# Varying a minibinder against a CHAP domain-containing protein

The target, a CHAP domain-containing protein from Sphingobacteriales: MVYQSIKKQNTQKNKQLISIAKSQIGIREATGNNDGAAVEQYLAYTGNKKGEPWCASFVSWVFGQAGFKQPKTAWSPSLFPKGRLISEVTPASVFGIYFPDKGRIAHAGLVERQQGSWIYTIEGNTNMVGSREGDGVYRKLRHVRTIKCYADWINTKGGAK

The starting minibinder: MDKKFKEEAASLLYQGKIEEANKLAEKYIAEKKVKDGLSDKDTQELIFDVGDYMIPIIEEVEALKAANQ

A model of the two together, with the target as the first chain:
Amino acid sequence: MVYQSIKKQNTQKNKQLISIAKSQIGIREATGNNDGAAVEQYLAYTGNKKGEPWCASFVSWVFGQAGFKQPKTAWSPSLFPKGRLISEVTPASVFGIYFPDKGRIAHAGLVERQQGSWIYTIEGNTNMVGSREGDGVYRKLRHVRTIKCYADWINTKGGAK
Amino acid sequence: MDKKFKEEAASLLYQGKIEEANKLAEKYIAEKKVKDGLSDKDTQELIFDVGDYMIPIIEEVEALKAANQ
Repeated sequence: MVYQSIKKQNTQKNKQLISIAKSQIGIREATGNNDGAAVEQYLAYTGNKKGEPWCASFVSWVFGQAGFKQPKTAWSPSLFPKGRLISEVTPASVFGIYFPDKGRIAHAGLVERQQGSWIYTIEGNTNMVGSREGDGVYRKLRHVRTIKCYADWINTKGGAK
Repeated sequence: MDKKFKEEAASLLYQGKIEEANKLAEKYIAEKKVKDGLSDKDTQELIFDVGDYMIPIIEEVEALKAANQ
């Protein structure tokens, strides 16, 4: 009974997180300098100022809007602590992209859904290659082989124990 | 990205055949990696480019379907 109730709550929370993230698609920076009312709201949630990178702040903000106390970080590697890593992709999983030139995960976003080896994502502080200048919130198509790891922030560690 | 792939993927996408376009993209990446001897880094960049090419077409098609309901 408790296990089934927790599963139902997690499904509802996945949908809520995705709905919140989708509602932000189309937000753009005011000047291209990690600024603008919505971007600064994401940054402020994680204790950061305009002009700072905001992809992890966006992810944190989405979770906060859904009532989660974590994750709450502007540092994308901190979205992937060992105890949160998962191998099975689910809606509202957090994904990270490793950048060799930085030697770390340097971008993160939310999985919307998976179709085969491709995932649809919702991401802040990114752009559309070749067509857009401003940084913003975008829906993107990514291949699973380009993703370093996934994290689950919905479930309590160890389930309903 | 090869012009032939771009044309074939776009054709499938505008027909609403998104799953078929995704499979074509998978095949294209695998074949291009072998044919051109791409490093893992260059393969990753190709994959990013393919996804970035396809997503605005997918969104356009989805918007047209919603408008015609």

The binder's second and third helices lie against a site made largely of strands. Here the target offers nonpolar surface at Trp118, Tyr120 and Leu141, along with His143, Thr146 and the positively charged Arg139, Lys140 and Arg145. The binder has 69 residues, and every residue named with a higher number belongs to the target.

Each variant is compared with the reference, the best design up to that point. All structures and outcomes are predictions from a model, untested in the laboratory.

## F48M

Can methionine replace the binder's Phe48, which rests against the target's Thr146 from helix 3? The variant ranks far worse. Met48 only grazes Arg142, suggesting that a flexible chain fills this space less well than a flat ring.

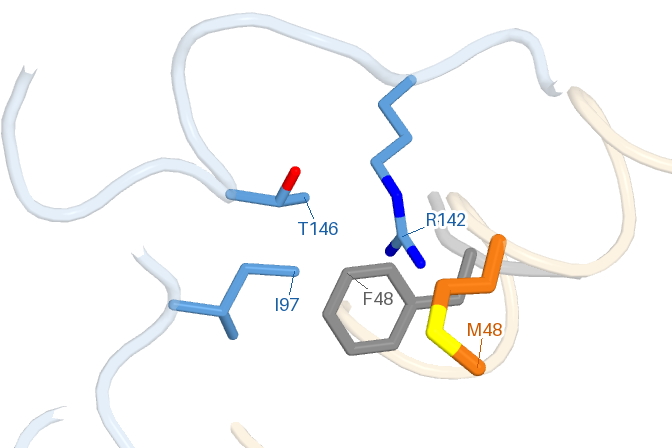
F48M beside the target's Ile97, Arg142 and Thr146, with the old side chain gray, the new one orange and target residues blue. Dashes in these pictures mark polar contacts in a single prediction; only those that persist from model to model count as bonds in the text.

## E26M

On helix 2, Glu26 lies against His143 and hydrogen bonds to it. What happens with methionine there? Predicted binding is much weaker. Met26 leans on Trp118, which apparently cannot make up for the lost hydrogen bond.

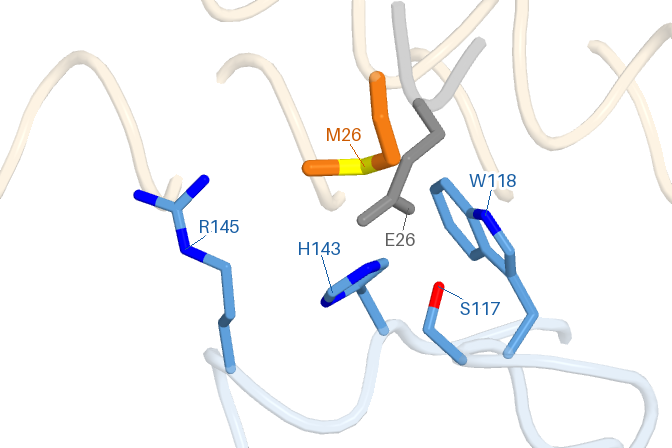
E26M near the target's Trp118, His143 and Arg145.

## E26D

What if Glu26, the partner of His143, keeps its charge but shortens to aspartate? This variant ranks better and becomes the reference, so E26D carries forward. Asp26 hydrogen bonds to both Trp118 and His143, probably because the shorter chain places its carboxylate within reach of both rings.

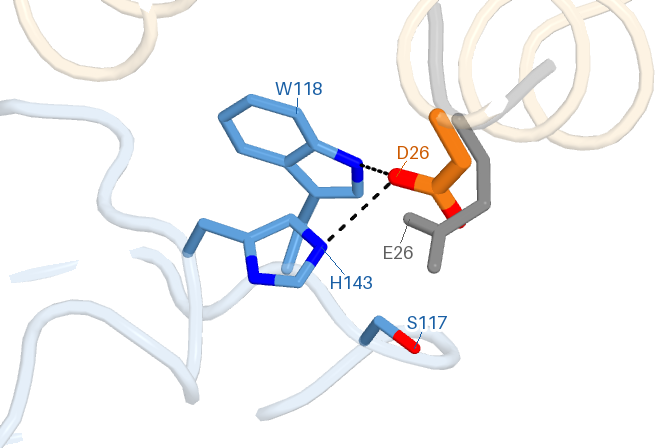
E26D with the target's Ser117, Trp118 and His143.

## I47D

Ile47, on helix 3, nestles among Trp118, His143, Arg145 and Thr146. Does aspartate suit that spot? The mutation is expected to reduce affinity sharply, and the binder can no longer be placed reliably. Despite the nearby arginine, a small charged group probably sacrifices too much packing.

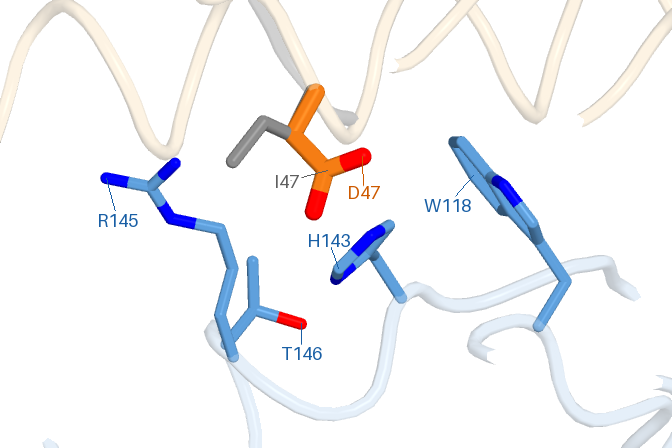
I47D overlaid on the reference pose, with the target's Trp118, His143, Arg145 and Thr146.

## M54S

In the reference, Met54 on helix 3 only brushes Leu141. Will serine do instead? The variant ranks far worse, with no dependable bound arrangement. So light a contact does not explain this, though serine may weaken the helix or the binder's own packing.

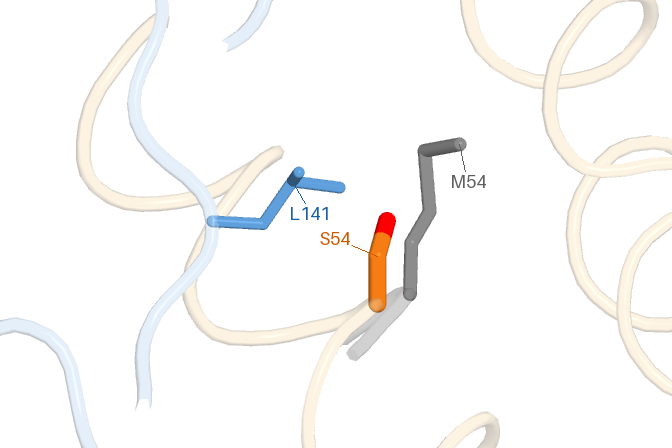
M54S next to the target's Leu141.

## Q44R

How does arginine compare with Gln44, which touches Thr146 from helix 3? Predicted binding is essentially unchanged, and the reference stays. Arg44 hydrogen bonds to the backbone of Tyr98. Elsewhere the binder's Ile18 meets Gln115, while Phe48 loses the contact it has with Ile97 in the reference, so gains and losses may cancel.

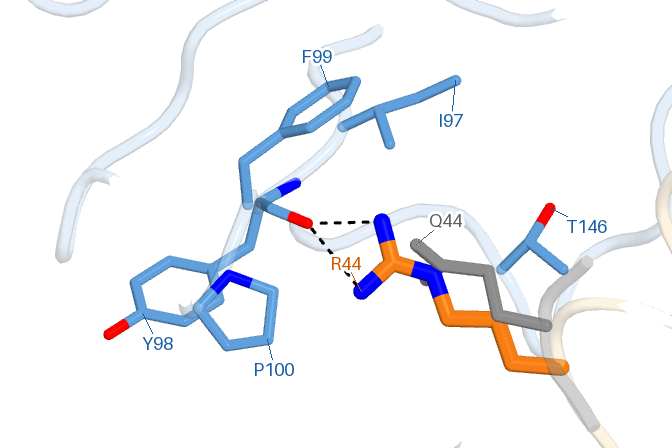
Q44R near the target's Ile97, Tyr98 and Thr146.

## E59Q

Glu59, on helix 3, forms a salt bridge with Arg139 in the reference. Can neutral glutamine stand in? This mutation is expected to reduce affinity. Gln59 hardly reaches Arg139, and the binder's Asp52 loses a contact with Met128. Since the shape changes little, the missing charge is the likely cause.

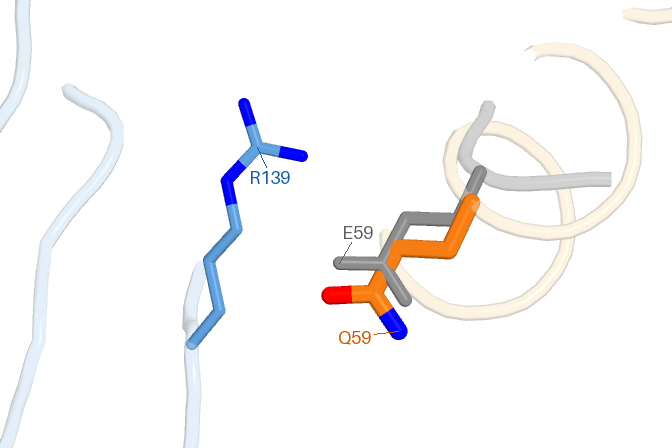
E59Q beside the target's Arg139.

## E62D

Farther along helix 3, Glu62 makes salt bridges with Arg113 and Arg139. What does shortening it to aspartate do? The variant ranks worse. Asp62 keeps no consistent contact with the target, so this position seems to need reach as well as charge.

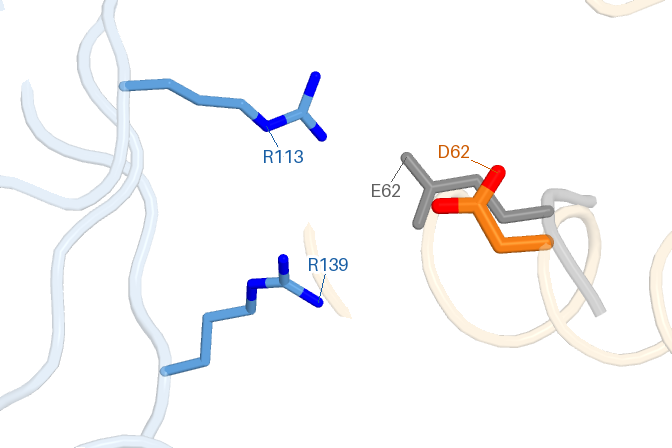
E62D with the target's Arg113 and Arg139.

## D52L

Asp52, midway along helix 3, rests on Met128 and forms a salt bridge with Lys140. Could leucine take its place? Predicted binding is far weaker, and the binder's placement becomes uncertain. Leucine might suit a neighboring methionine, but it cannot pair with the lysine's charge, which probably matters more.

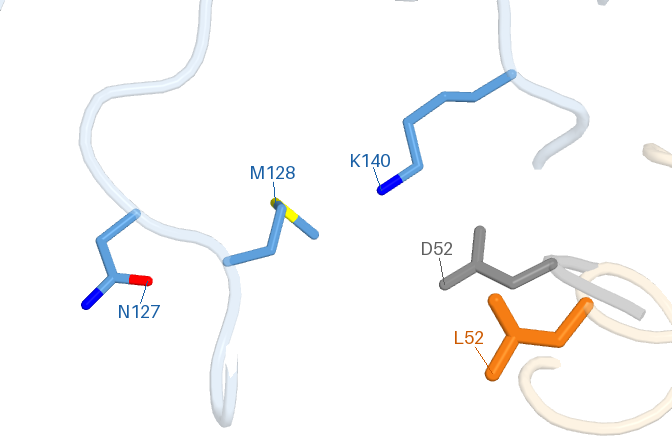
D52L near the target's Asn127, Met128 and Lys140.

## E59Y

What if Glu59 trades its salt bridge with Arg139 for a tyrosine ring? The result ranks worse. Tyr59 hydrogen bonds to Glu112 and lies against Tyr120 and Arg139, but the binder's Glu62 also loses its bridge to Arg139. The new contacts appear to be worth less than the charge pairs.

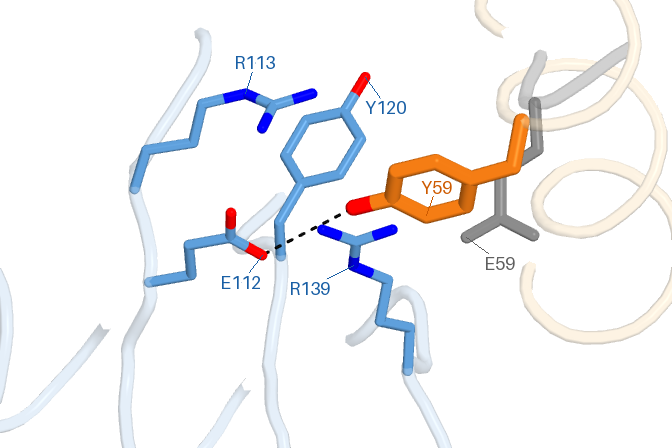
E59Y among the target's Glu112, Arg113, Tyr120 and Arg139.

## D26Y

Asp26 hydrogen bonds to Trp118 and His143. Would tyrosine suit these aromatic neighbors? A large drop in affinity is expected, and no reliable complex emerges. The ring is probably too bulky to reproduce the small carboxylate's bonds.

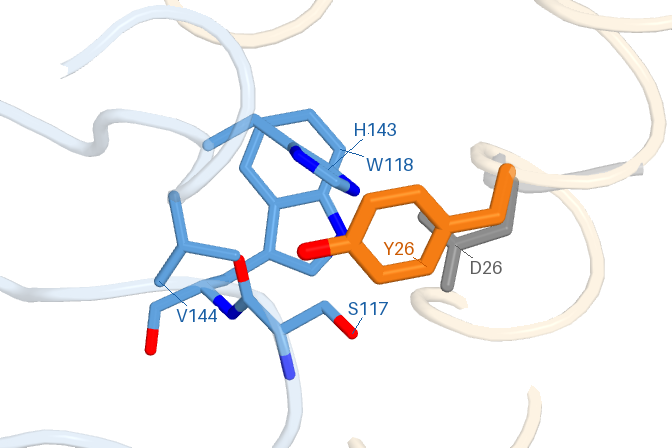
D26Y overlaid on the reference pose, with the target's Trp118 and His143.

## A25I

Ala25 sits against Trp118 from helix 2. How does the larger isoleucine fare? Predicted binding is weaker. Ile25 still touches Trp118, and the binder's Asn22 gains a hydrogen bond to it. However, Asp26 loses its bond to that tryptophan, Ile29 loses contact with it, and Asp52 leaves Met128. The extra bulk seems to disturb a close fit.

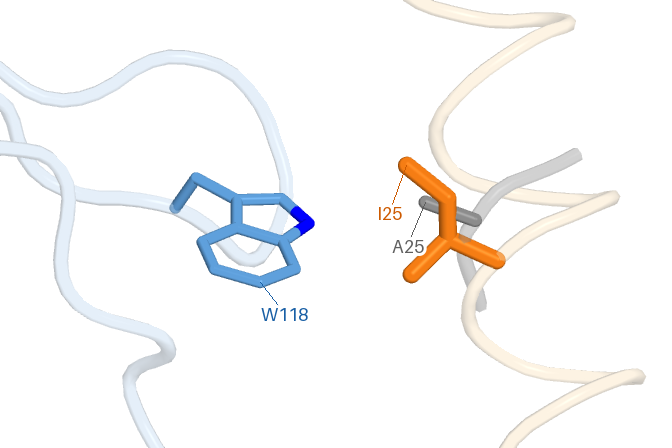
A25I beside the target's Trp118.

## I55V

Ile55, on helix 3, contacts Tyr120, Lys140 and Leu141. Does trimming one carbon to make valine matter? The variant ranks far worse. Val55 keeps Lys140 and Leu141 but misses Tyr120, and Asp52 parts from Met128. Isoleucine's length appears necessary to span this patch.

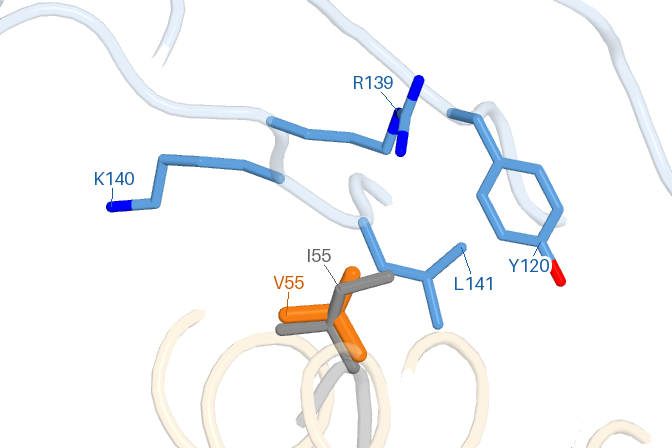
I55V with the target's Tyr120, Lys140 and Leu141.

## G51L

Gly51, on helix 3, just skims Trp118 and Leu141. Is there room for leucine? Predicted binding weakens greatly, with no trustworthy placement of the binder. Glycine probably lets the helix approach the target more closely than a large side chain allows.

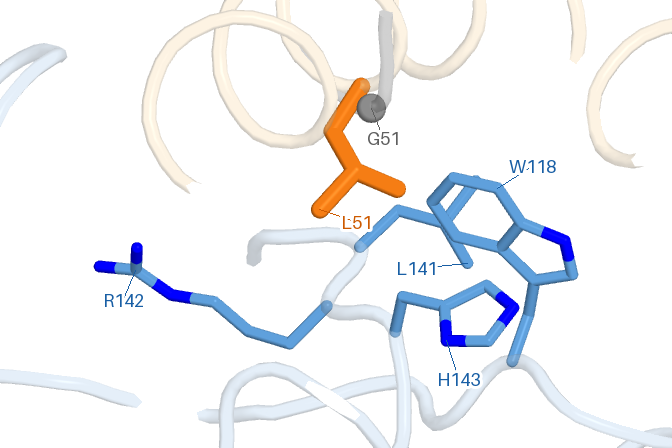
G51L overlaid on the reference pose, with the target's Trp118, Leu141, Arg142 and His143.

## D52F

Can phenylalanine substitute for Asp52 against Met128 and Lys140? This variant ranks far worse, and its bound position is unclear. As with leucine, losing the salt bridge is a likely cause, perhaps compounded by bulk.

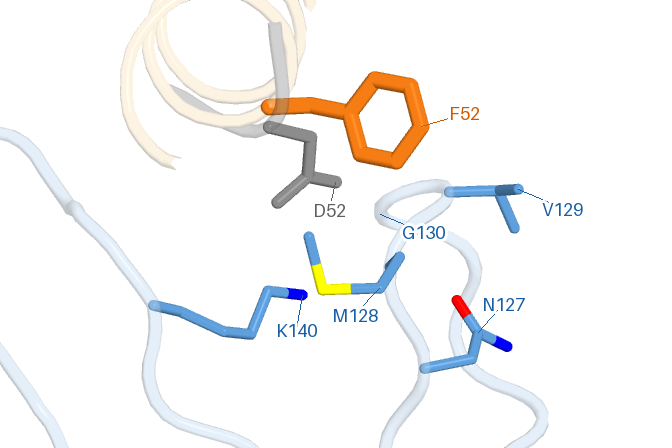
D52F near the target's Met128, Val129 and Lys140.

## D52A

What about a small alanine where Asp52 meets Met128 and Lys140? It too is expected to reduce affinity greatly. Ala52 scarcely reaches Met128 and Phe48 loses Ile97, although the binder's Glu19 gains contact with Gln115. Small and large replacements both fare badly, which points to the lost charge more than to crowding.

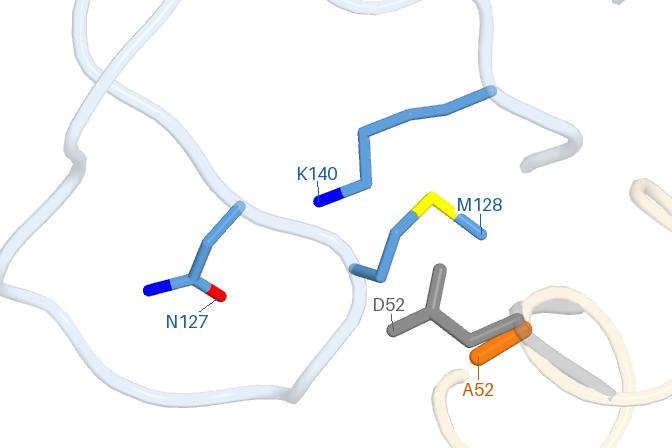
D52A with the target's Asn127, Met128 and Lys140.

## F48I

In the reference, Phe48 lies against Ile97 and Thr146. Does branched isoleucine serve as well? Predicted binding is weaker. Ile48 makes only glancing contact with Val129, and Asp52 loses Met128. Together with F48M, this suggests that the ring's shape matters beyond its nonpolar character.

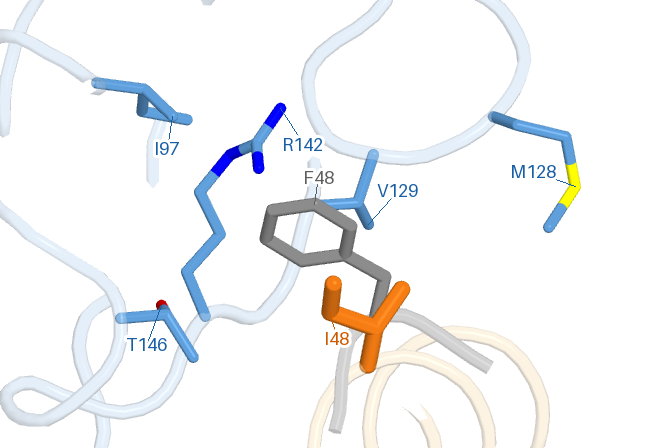
F48I near the target's Ile97, Val129 and Thr146.

## I47Y

What does tyrosine do in place of Ile47, amid Trp118, His143, Arg145 and Thr146? The mutation is expected to enhance affinity, and the variant becomes the reference. Tyr47 gives up Trp118 but keeps the other contacts and adds a hydrogen bond to Arg145. Unlike aspartate, it offers a polar group on a broad packing surface, which may explain the gain.

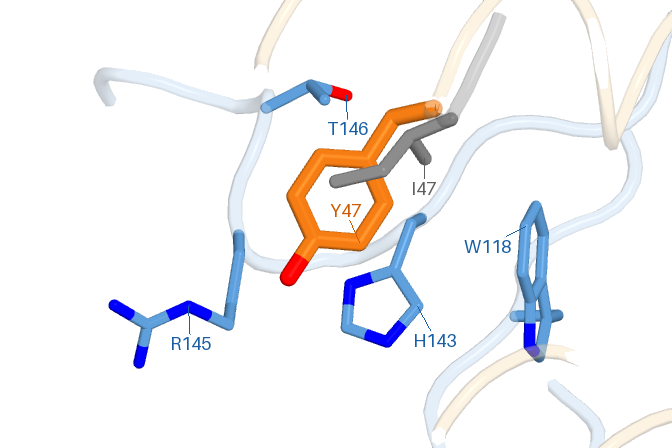
I47Y among the target's Trp118, His143, Arg145 and Thr146.

## E26D and I47Y together

The best design carries E26D and I47Y. It ranks far better than the start, and its interface is predicted with confidence.

Its sequence: MDKKFKEEAASLLYQGKIEEANKLADKYIAEKKVKDGLSDKDTQELYFDVGDYMIPIIEEVEALKAANQ

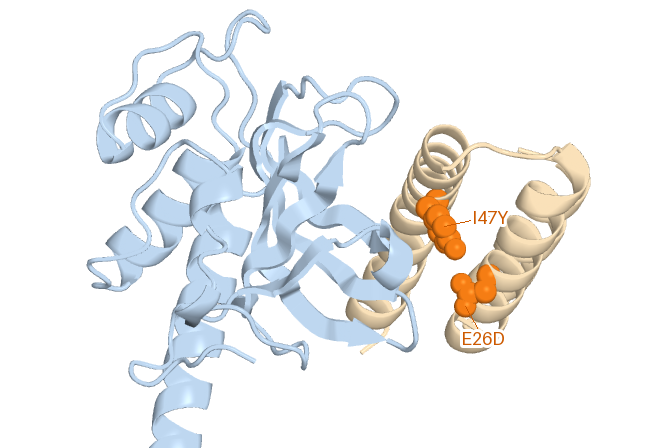
The whole final complex, with the target pale blue, the binder pale orange and the E26D and I47Y side chains as orange spheres.

## What this target wants from a binder

The predictions favor a closely fitted nonpolar center. The binder's Ala25 and Ile29 meet the target's Trp118, while Met54, Ile55 and Ile58 cover the patch around Tyr120 and Leu141. Aromatic rings are preferred at binder positions 47 and 48: tyrosine to pack and hydrogen bond at Arg145, and phenylalanine to lie against Ile97, Phe99, Arg142 and Thr146.

Around that center, they favor acidic side chains of particular lengths. Short Asp26 bonds to Trp118 and His143, Asp52 pairs with Lys140, Glu59 pairs with Arg139, and long Glu62 reaches both Arg113 and Arg139. Position 44 accepts glutamine or arginine about equally.

The predictions argue against removing those negative charges, especially at 26 and 52, or shortening Glu62. They also disfavor added bulk at Ala25 or Gly51, loss of the ring at 48, aspartate at 47, and smaller side chains in place of Met54 or Ile55.